A nanobody against a Chloroflexota 3D domain protein, mutation by mutation

The target is a 3D domain-containing protein from Chloroflexota, and the sequence used here may be just one domain of it.

Target sequence: MGYGTRVVVRQLQTGSGVVEYWRVFRMLATSYSASTAGVSPGASYYGRTATGIPMRDGIVAVDPRVISLGTNVYVPGYGLGLAADTGSAIKGKRIDLGYSDEHLRLWYSWVDVYLLTPVPDQINYLGP

The binder is a nanobody of 112 residues, which starts as: EVQLVESGGGLVQAGGSLRLSCVASGIDVSTGVFAWYRQPPGNERDWVATIINGFTAYADSVKGRFTVSRDNAKNTLYLQMNSLEPEDTATYYCWDYYYDIWGQGTLVTVSS

The predicted pose of the binder on its target:
Amino acid sequence: MGYGTRVVVRQLQTGSGVVEYWRVFRMLATSYSASTAGVSPGASYYGRTATGIPMRDGIVAVDPRVISLGTNVYVPGYGLGLAADTGSAIKGKRIDLGYSDEHLRLWYSWVDVYLLTPVPDQINYLGP
Amino acid sequence: EVQLVESGGGLVQAGGSLRLSCVASGIDVSTGVFAWYRQPPGNERDWVATIINGFTAYADSVKGRFTVSRDNAKNTLYLQMNSLEPEDTATYYCWDYYYDIWGQGTLVTVSS
Repeated sequence: MGYGTRVVVRQLQTGSGVVEYWRVFRMLATSYSASTAGVSPGASYYGRTATGIPMRDGIVAVDPRVISLGTNVYVPGYGLGLAADTGSAIKGKRIDLGYSDEHLRLWYSWVDVYLLTPVPDQINYLGP
Repeated sequence: EVQLVESGGGLVQAGGSLRLSCVASGIDVSTGVFAWYRQPPGNERDWVATIINGFTAYADSVKGRFTVSRDNAKNTLYLQMNSLEPEDTATYYCWDYYYDIWGQGTLVTVSS
């Protein structure tokens, strides 16, 4: 039980309803899809994320030391996301917003990333 | 010394159930990212399910029939497979994200 760490759960009104969040990061956002990952469409690993979950709208790549894999996020303008991928360039306060190939939109800007409940048992970003 | 060992495979009739086990050594299954994959005969390895801490995700072909769970005391991951069909016939592998390591696999054969 992490008694030394205290968070306040807050609500955010979005266009698709209310979400509950416990932290907000300012992060540099880019975007990607299976086709932009540098892998040929015929390759057996085309469209696979680091966690094995197939790439689709709503998958985001994160640095797991900052945002734990399995965390749900909300990014204004993008929508709901699941931290289920990583990348060699996705370190620190950087997030890569995933899309299916046909829905890909260009992102290159600093965004607010709301970390949604549930709060993880251990908050790793405060460590090394 | 990091190792994953699958077991529990075998021959089962369509409609039956099996529970696969993945015993981990040198890795703590209570945290981290683990997945089950399967390789049907003569085909590529397909993703089945992922467990990330308290989150689980499933391939569409197995949703509602397969469940991933873990027993932290035994350092073991499970794949409960219900309502099995012949198309579920495959060698099943567990996988660890952090070390990028696979078990040796366990064969499941579903007869019609």

Numbering runs sequentially along each chain and follows no antibody scheme. The site lies mostly in target loops, around A50, T51, G52, I53, P54, L69 and T86, with G70 and L82 contributed by strands. All structures and outcomes here are computed predictions about the interface, and none is measured. Each variant is made from the best design so far, called the current lead, and compared with it. Mutated positions always belong to the binder.

The modeled complex suggests that A to H at position 35 greatly loosens binding. This CDR1 alanine only grazes target T51, and with histidine the model cannot place the binder reliably, so the new contacts are unknown. There may be too little room for a ring. The mutation is dropped.

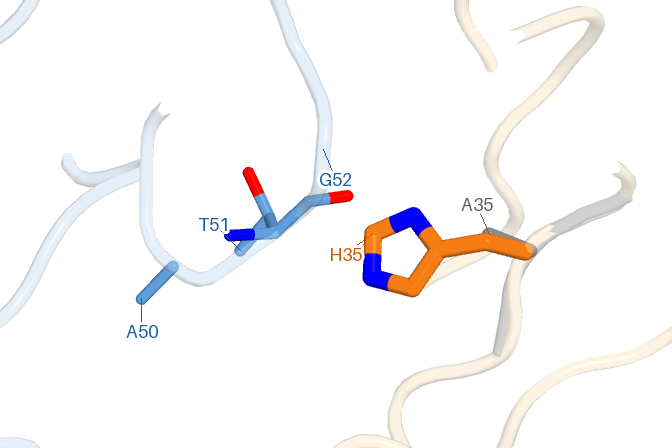
A to H at position 35, overlaid on the earlier pose near target A50, T51 and G52, with the old side chain gray, the new one orange and target residues blue. Each close-up shows one of several predicted models, with close polar atoms joined by dashes; a bond that most other predictions lack is treated as absent in the text.

Predicted binding after I to Y at position 52 is far worse than that of the current lead. The CDR2 isoleucine packs against target T51, L69 and G70, whereas tyrosine yields no dependable pose. A long, rigid aromatic group probably fits this spot less well than a compact aliphatic one, and isoleucine stays.

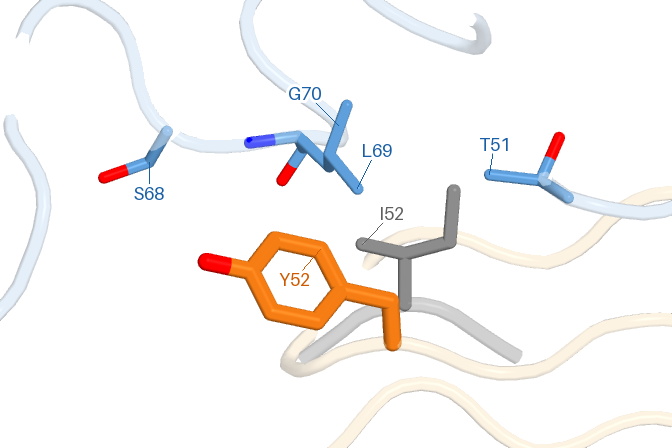
I to Y at position 52, overlaid on the earlier pose near target T51, L69 and G70.

With T to A at position 50, F to M at position 55 and Y to F at position 97, predicted affinity falls sharply. In the current lead, binder T50 hydrogen bonds to the backbone of target T51 and packs against T51 and I53. Binder F55 lies against target I53 and L82, while binder Y97 rests on target A50 and L69 and hydrogen bonds to T86. The variant has no reliable pose and is discarded, with no way to apportion blame.

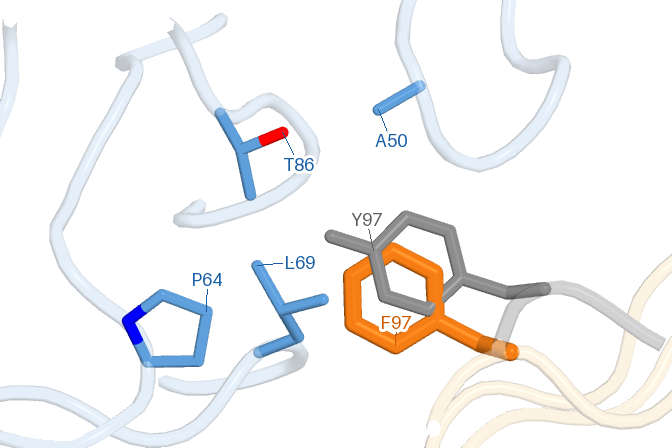
Y to F at position 97, with target A50, P64, L69 and T86.

Given A to N at position 57, Y to F at position 97 and Y to K at position 98, the binder is expected to bind about as before. Asparagine touches target I53 as alanine does, and neither residue at 98 makes steady contact. Phenylalanine keeps the packing on target A50 and L69 but has no hydroxyl for T86. That hydrogen bond looks dispensable, although opposing effects could be cancelling. The current lead stands.

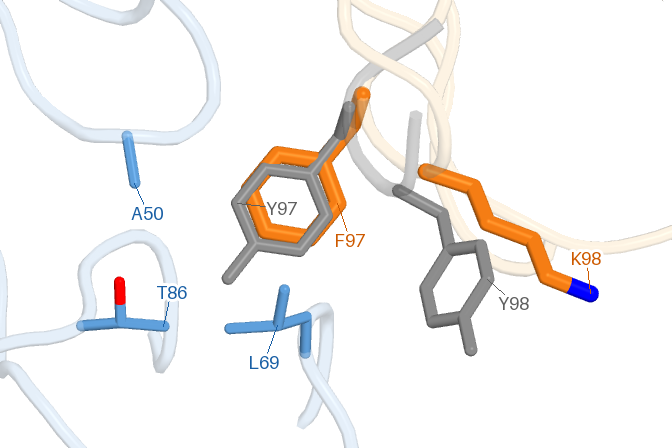
Y to F at position 97 and Y to K at position 98, with target A50, L69 and T86.

The predicted effect of V to P at position 33 is detrimental. The CDR1 valine sits against target T51 and L69, and the proline variant cannot be placed with confidence. Proline changes the side chain's shape and restricts the backbone, either of which could disturb this packing. Valine is kept.

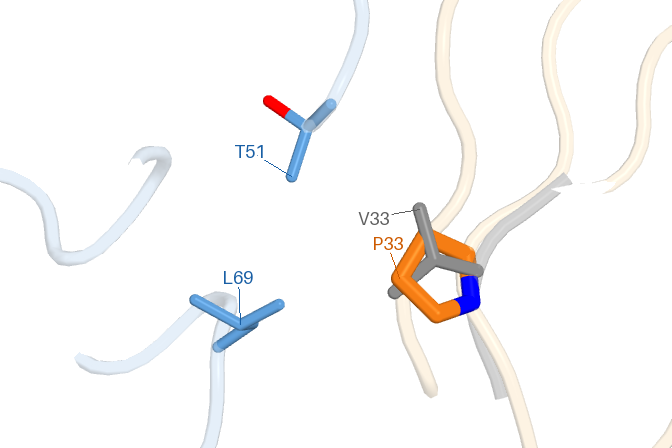
V to P at position 33, with target T51 and L69.

The model suggests that A to G at position 57 leaves binding essentially unchanged. Removing the methyl group ends steady contact with target I53, so that contact seems to contribute little. With nothing gained, alanine remains.

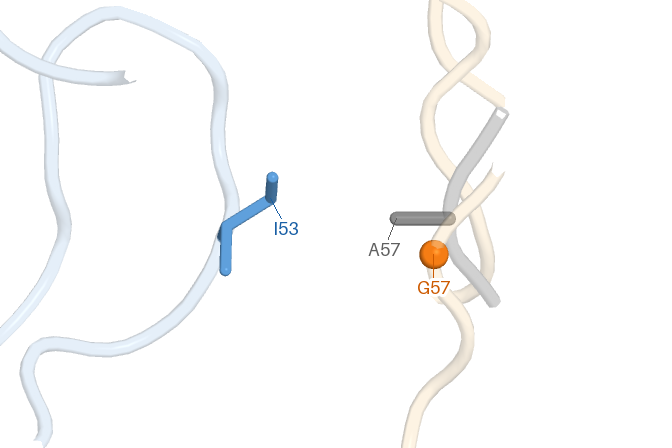
A to G at position 57, with target I53.

After T to S at position 50, computed binding is worse than the current lead's. Threonine offers a hydroxyl for the backbone of target T51 and a methyl for packing around T51 and I53. Serine has only the hydroxyl and gives an uncertain pose, which suggests that hydrogen bonding ability alone is not enough. Threonine stays.

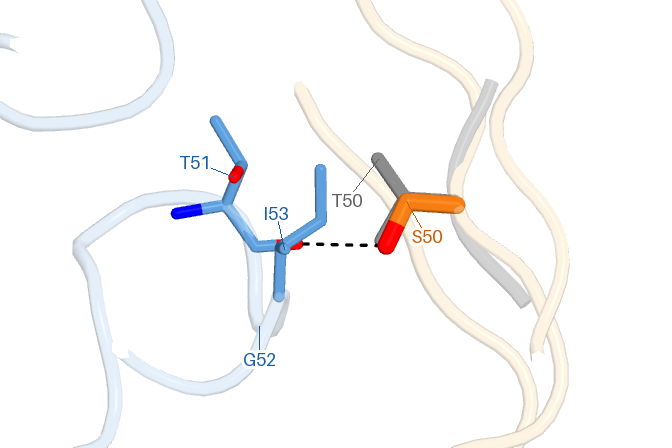
T to S at position 50, with target T51, G52 and I53.

With F to S at position 55, predicted affinity falls. Phenylalanine covers the hydrophobic target residues I53 and L82, and the serine variant has no trustworthy pose. A small polar group presumably gives up that packing and supplies nothing in return, so it is not kept.

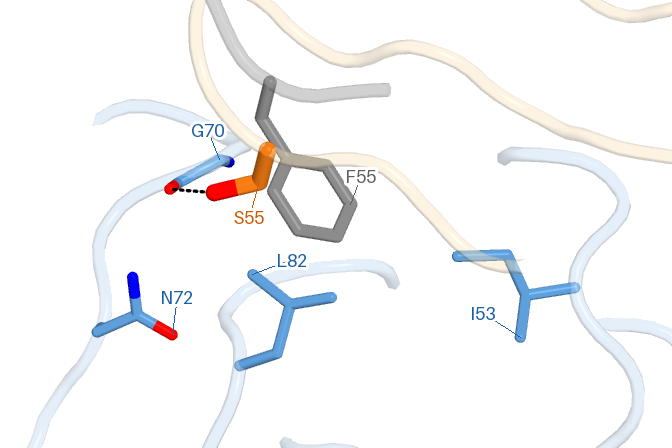
F to S at position 55, with target I53, G70, N72 and L82.

Carrying T to I at position 56, the binder is predicted to bind more readily. Neither side chain touches the target steadily, so direct contacts do not explain the result. Nearby, binder I52 gains packing on target A84, which may reflect a small shift of CDR2. This variant becomes the current lead.

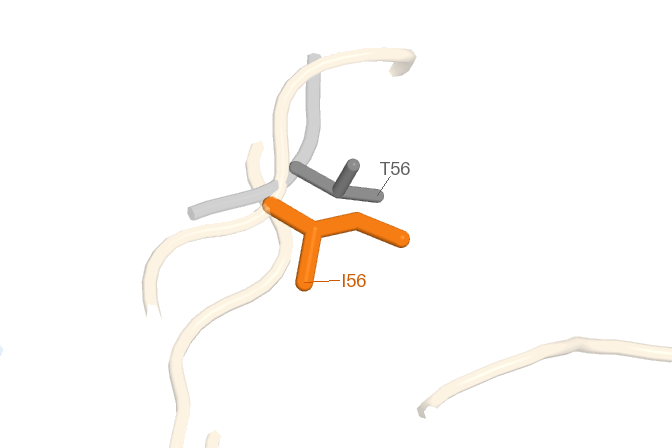
T to I at position 56, with no target residue close enough to draw.

The expected effect of T to S at position 31, V to L at position 33 and I to T at position 56 is strongly detrimental. Of the residues replaced, only valine makes steady contact, with target T51 and L69, and the variant has no reliable pose. Leucine may fit poorly there, but the previous gain at 56 is also undone, so the cause is unresolved. All three are dropped.

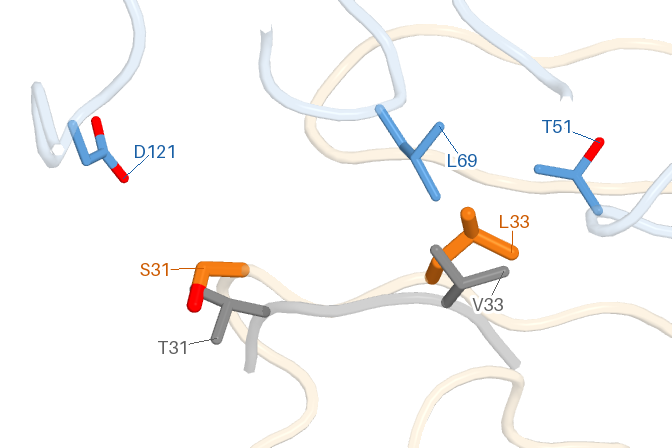
V to L at position 33 and T to S at position 31, with target T51, L69 and D121.

The modeled complex indicates that W to Y at position 95 loosens binding greatly. This CDR3 tryptophan only brushes target A50 and T51, yet tyrosine leaves the pose uncertain. Such light contact hardly explains the loss, and the large indole ring may instead support the binder's own surface. Tryptophan is retained.

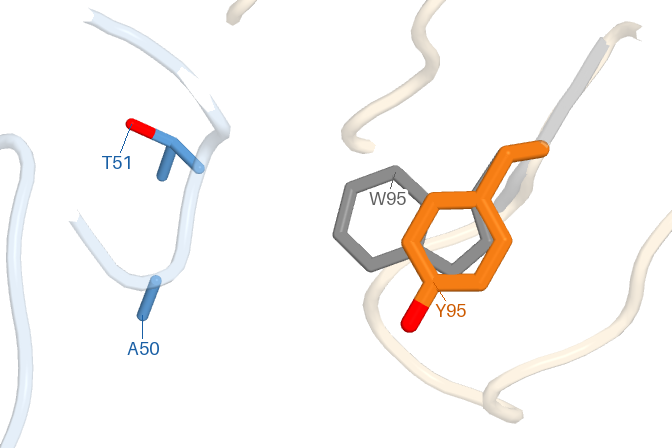
W to Y at position 95, overlaid on the earlier pose near target A50 and T51.

Predicted binding after F to S at position 55, now made alongside isoleucine at 56, is far worse than the current lead's. This time a pose is available: the packing on target I53 and L82 gives way to glancing contact with G70, N72 and L82. That supports the idea of uncompensated hydrophobic loss, and serine is again rejected.

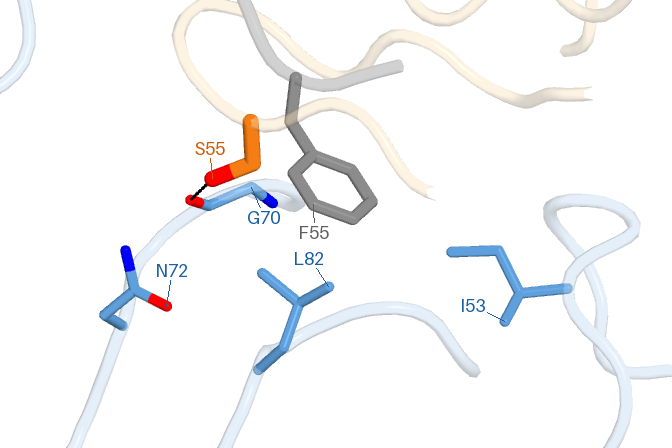
F to S at position 55, with target I53, G70, N72 and L82.

With T to H at position 50, F to M at position 55 and Y to R at position 97, computed affinity drops steeply. The mutations replace the hydrogen bond donor to target T51, remove the ring over I53 and L82, and put a charge where tyrosine meets the nonpolar A50 and L69. Any of these could contribute, and no dependable pose emerges. None is carried forward.

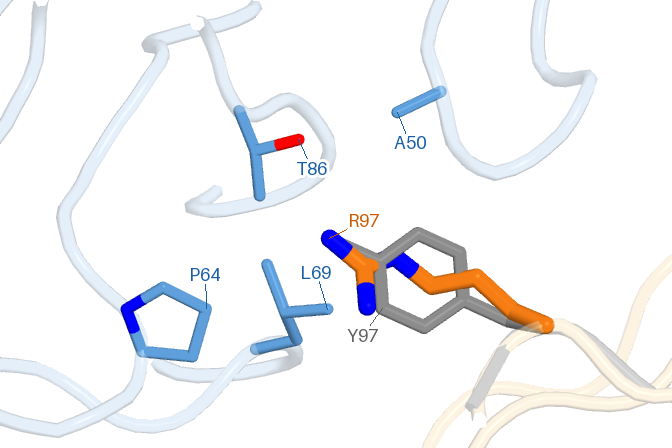
Y to R at position 97, overlaid on the earlier pose near target A50, P64, L69 and T86.

Given W to L at position 95, the binder is expected to bind much less readily. The model again cannot settle on a pose once tryptophan leaves its place beside target A50 and T51. Neither a smaller aromatic nor an aliphatic residue substitutes, which points to the indole's size and shape. The current lead is unchanged.

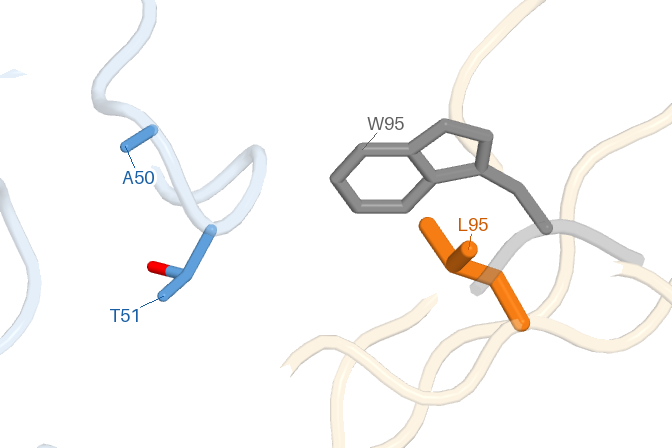
W to L at position 95, with target A50 and T51.

The predicted effect of Y to F at position 97, made alone, is beneficial. Both rings pack on target A50 and L69, and in the current lead tyrosine no longer shows a steady hydrogen bond to T86. The contacts do not distinguish them, but shedding an unpartnered hydroxyl beside a nonpolar patch is a plausible reason. This variant takes over as the current lead.

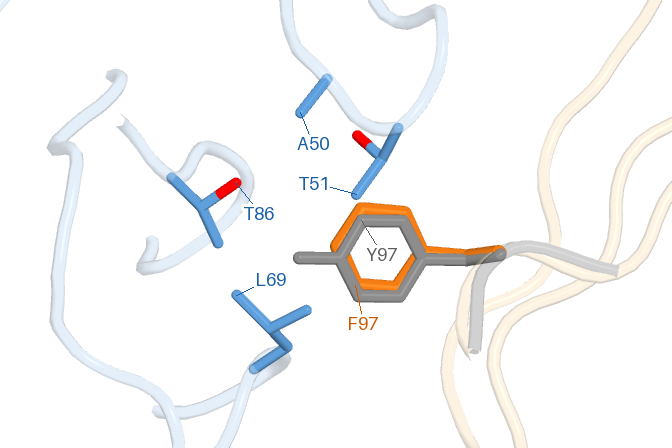
Y to F at position 97, with target A50, T51, L69 and T86.

The model suggests that I to L at position 52, N to H at position 53 and F to P at position 55 together tighten binding greatly. Leucine keeps target T51, L69 and G70, gives up A84, and reaches I53 and L82, the residues that phenylalanine 55 had covered. Proline rests on target G70 instead. Where asparagine only grazed target L69, histidine packs against it and forms a backbone-to-backbone hydrogen bond with it. Binder V33 loses contact with target T51. CDR2 seems to settle into a new fit, for which no single mutation can take credit, and all three enter the current lead.

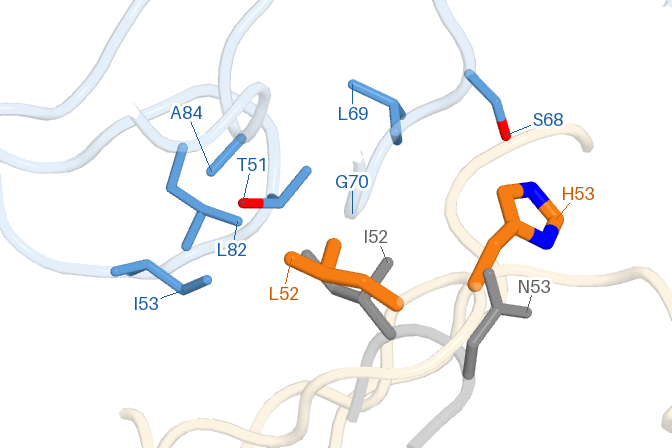
I to L at position 52 and N to H at position 53, with target T51, I53, L69, G70 and L82.

After T to S at position 50, F to V at position 97 and Y to W at position 98, predicted binding is far worse. Serine keeps the hydrogen bond to target T51 and the contact with I53, but stops packing on T51. Valine merely skims target A50 and T51, where phenylalanine packed on both and on L69. Tryptophan turns a faint contact with target P64 and L69 into real packing, yet binder V33 loses L69, binder L52 loses I53, and the hydrogen bond from binder E44 to target S44 disappears. These losses appear to outweigh the gain, and the set is discarded.

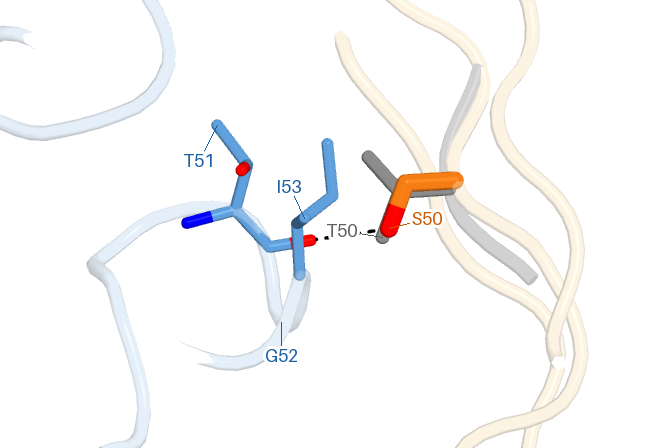
T to S at position 50, with target T51, G52 and I53.

With L to F at position 52, predicted affinity falls sharply. The ring touches much the same target residues, trading L82 for A84, but its neighbors suffer. Binder T50 stops packing on target I53, and binder H53 loses both its backbone hydrogen bond and its packing with target L69, instead touching and hydrogen bonding to D121. The extra bulk probably pushes the loop out of place, consistent with the earlier tyrosine result. Leucine stays.

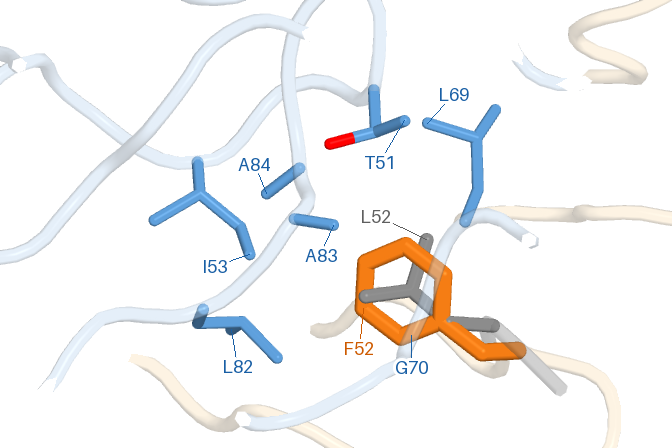
L to F at position 52, with target T51, I53, L69, G70, L82 and A84.

The expected effect of V to S at position 33 is strongly detrimental. Valine packs on target L69 in the current lead, and serine gives no reliable pose. A small polar side chain is likely a poor partner for that leucine, so valine remains.

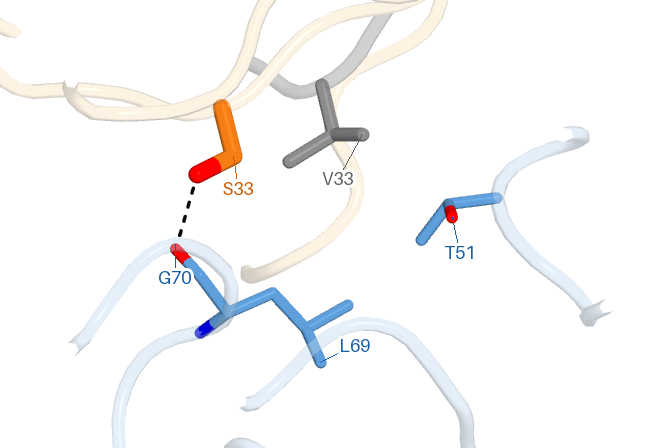
V to S at position 33, with target T51, L69 and G70.

The best design overall carries L52, H53, P55, I56 and F97. It is predicted to bind far better than the starting nanobody, with a confidently modeled interface.

Final sequence: EVQLVESGGGLVQAGGSLRLSCVASGIDVSTGVFAWYRQPPGNERDWVATILHGPIAYADSVKGRFTVSRDNAKNTLYLQMNSLEPEDTATYYCWDFYYDIWGQGTLVTVSS

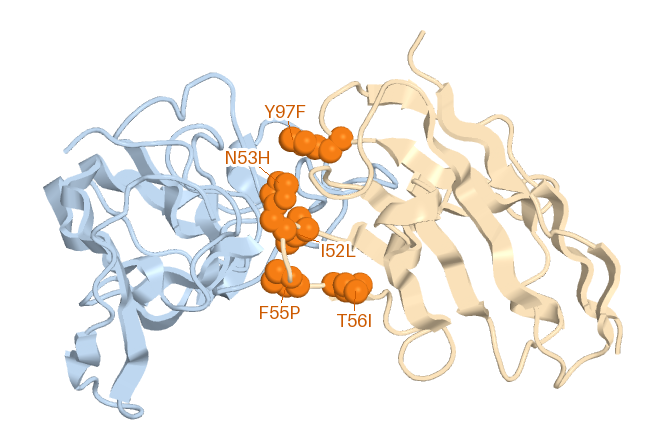
The final complex, with the target pale blue, the binder pale orange and side chains that differ from the start as orange spheres.

Against this target, the predictions favor close, mostly nonpolar packing around its T51, I53 and L69, supported by hydrogen bonds to its backbone. On the binder, they favor threonine at 50, which both bonds to and packs on target T51, and an aliphatic residue at 52, best seen as leucine together with H53 and P55. Valine at 33 and phenylalanine at 97 cover target L69. Tryptophan at 95 is favored beside target T51, as is isoleucine at 56 despite its lack of direct contact. Framework W47 lies over target G52, I53 and P54, and binder E44 bonds to target S44, though neither is tested by mutation. Position 57 appears tolerant. The predictions disfavor aromatic rings at 52, histidine at 35, proline at 33, smaller residues at 95, and serine at 33, 50 or 55.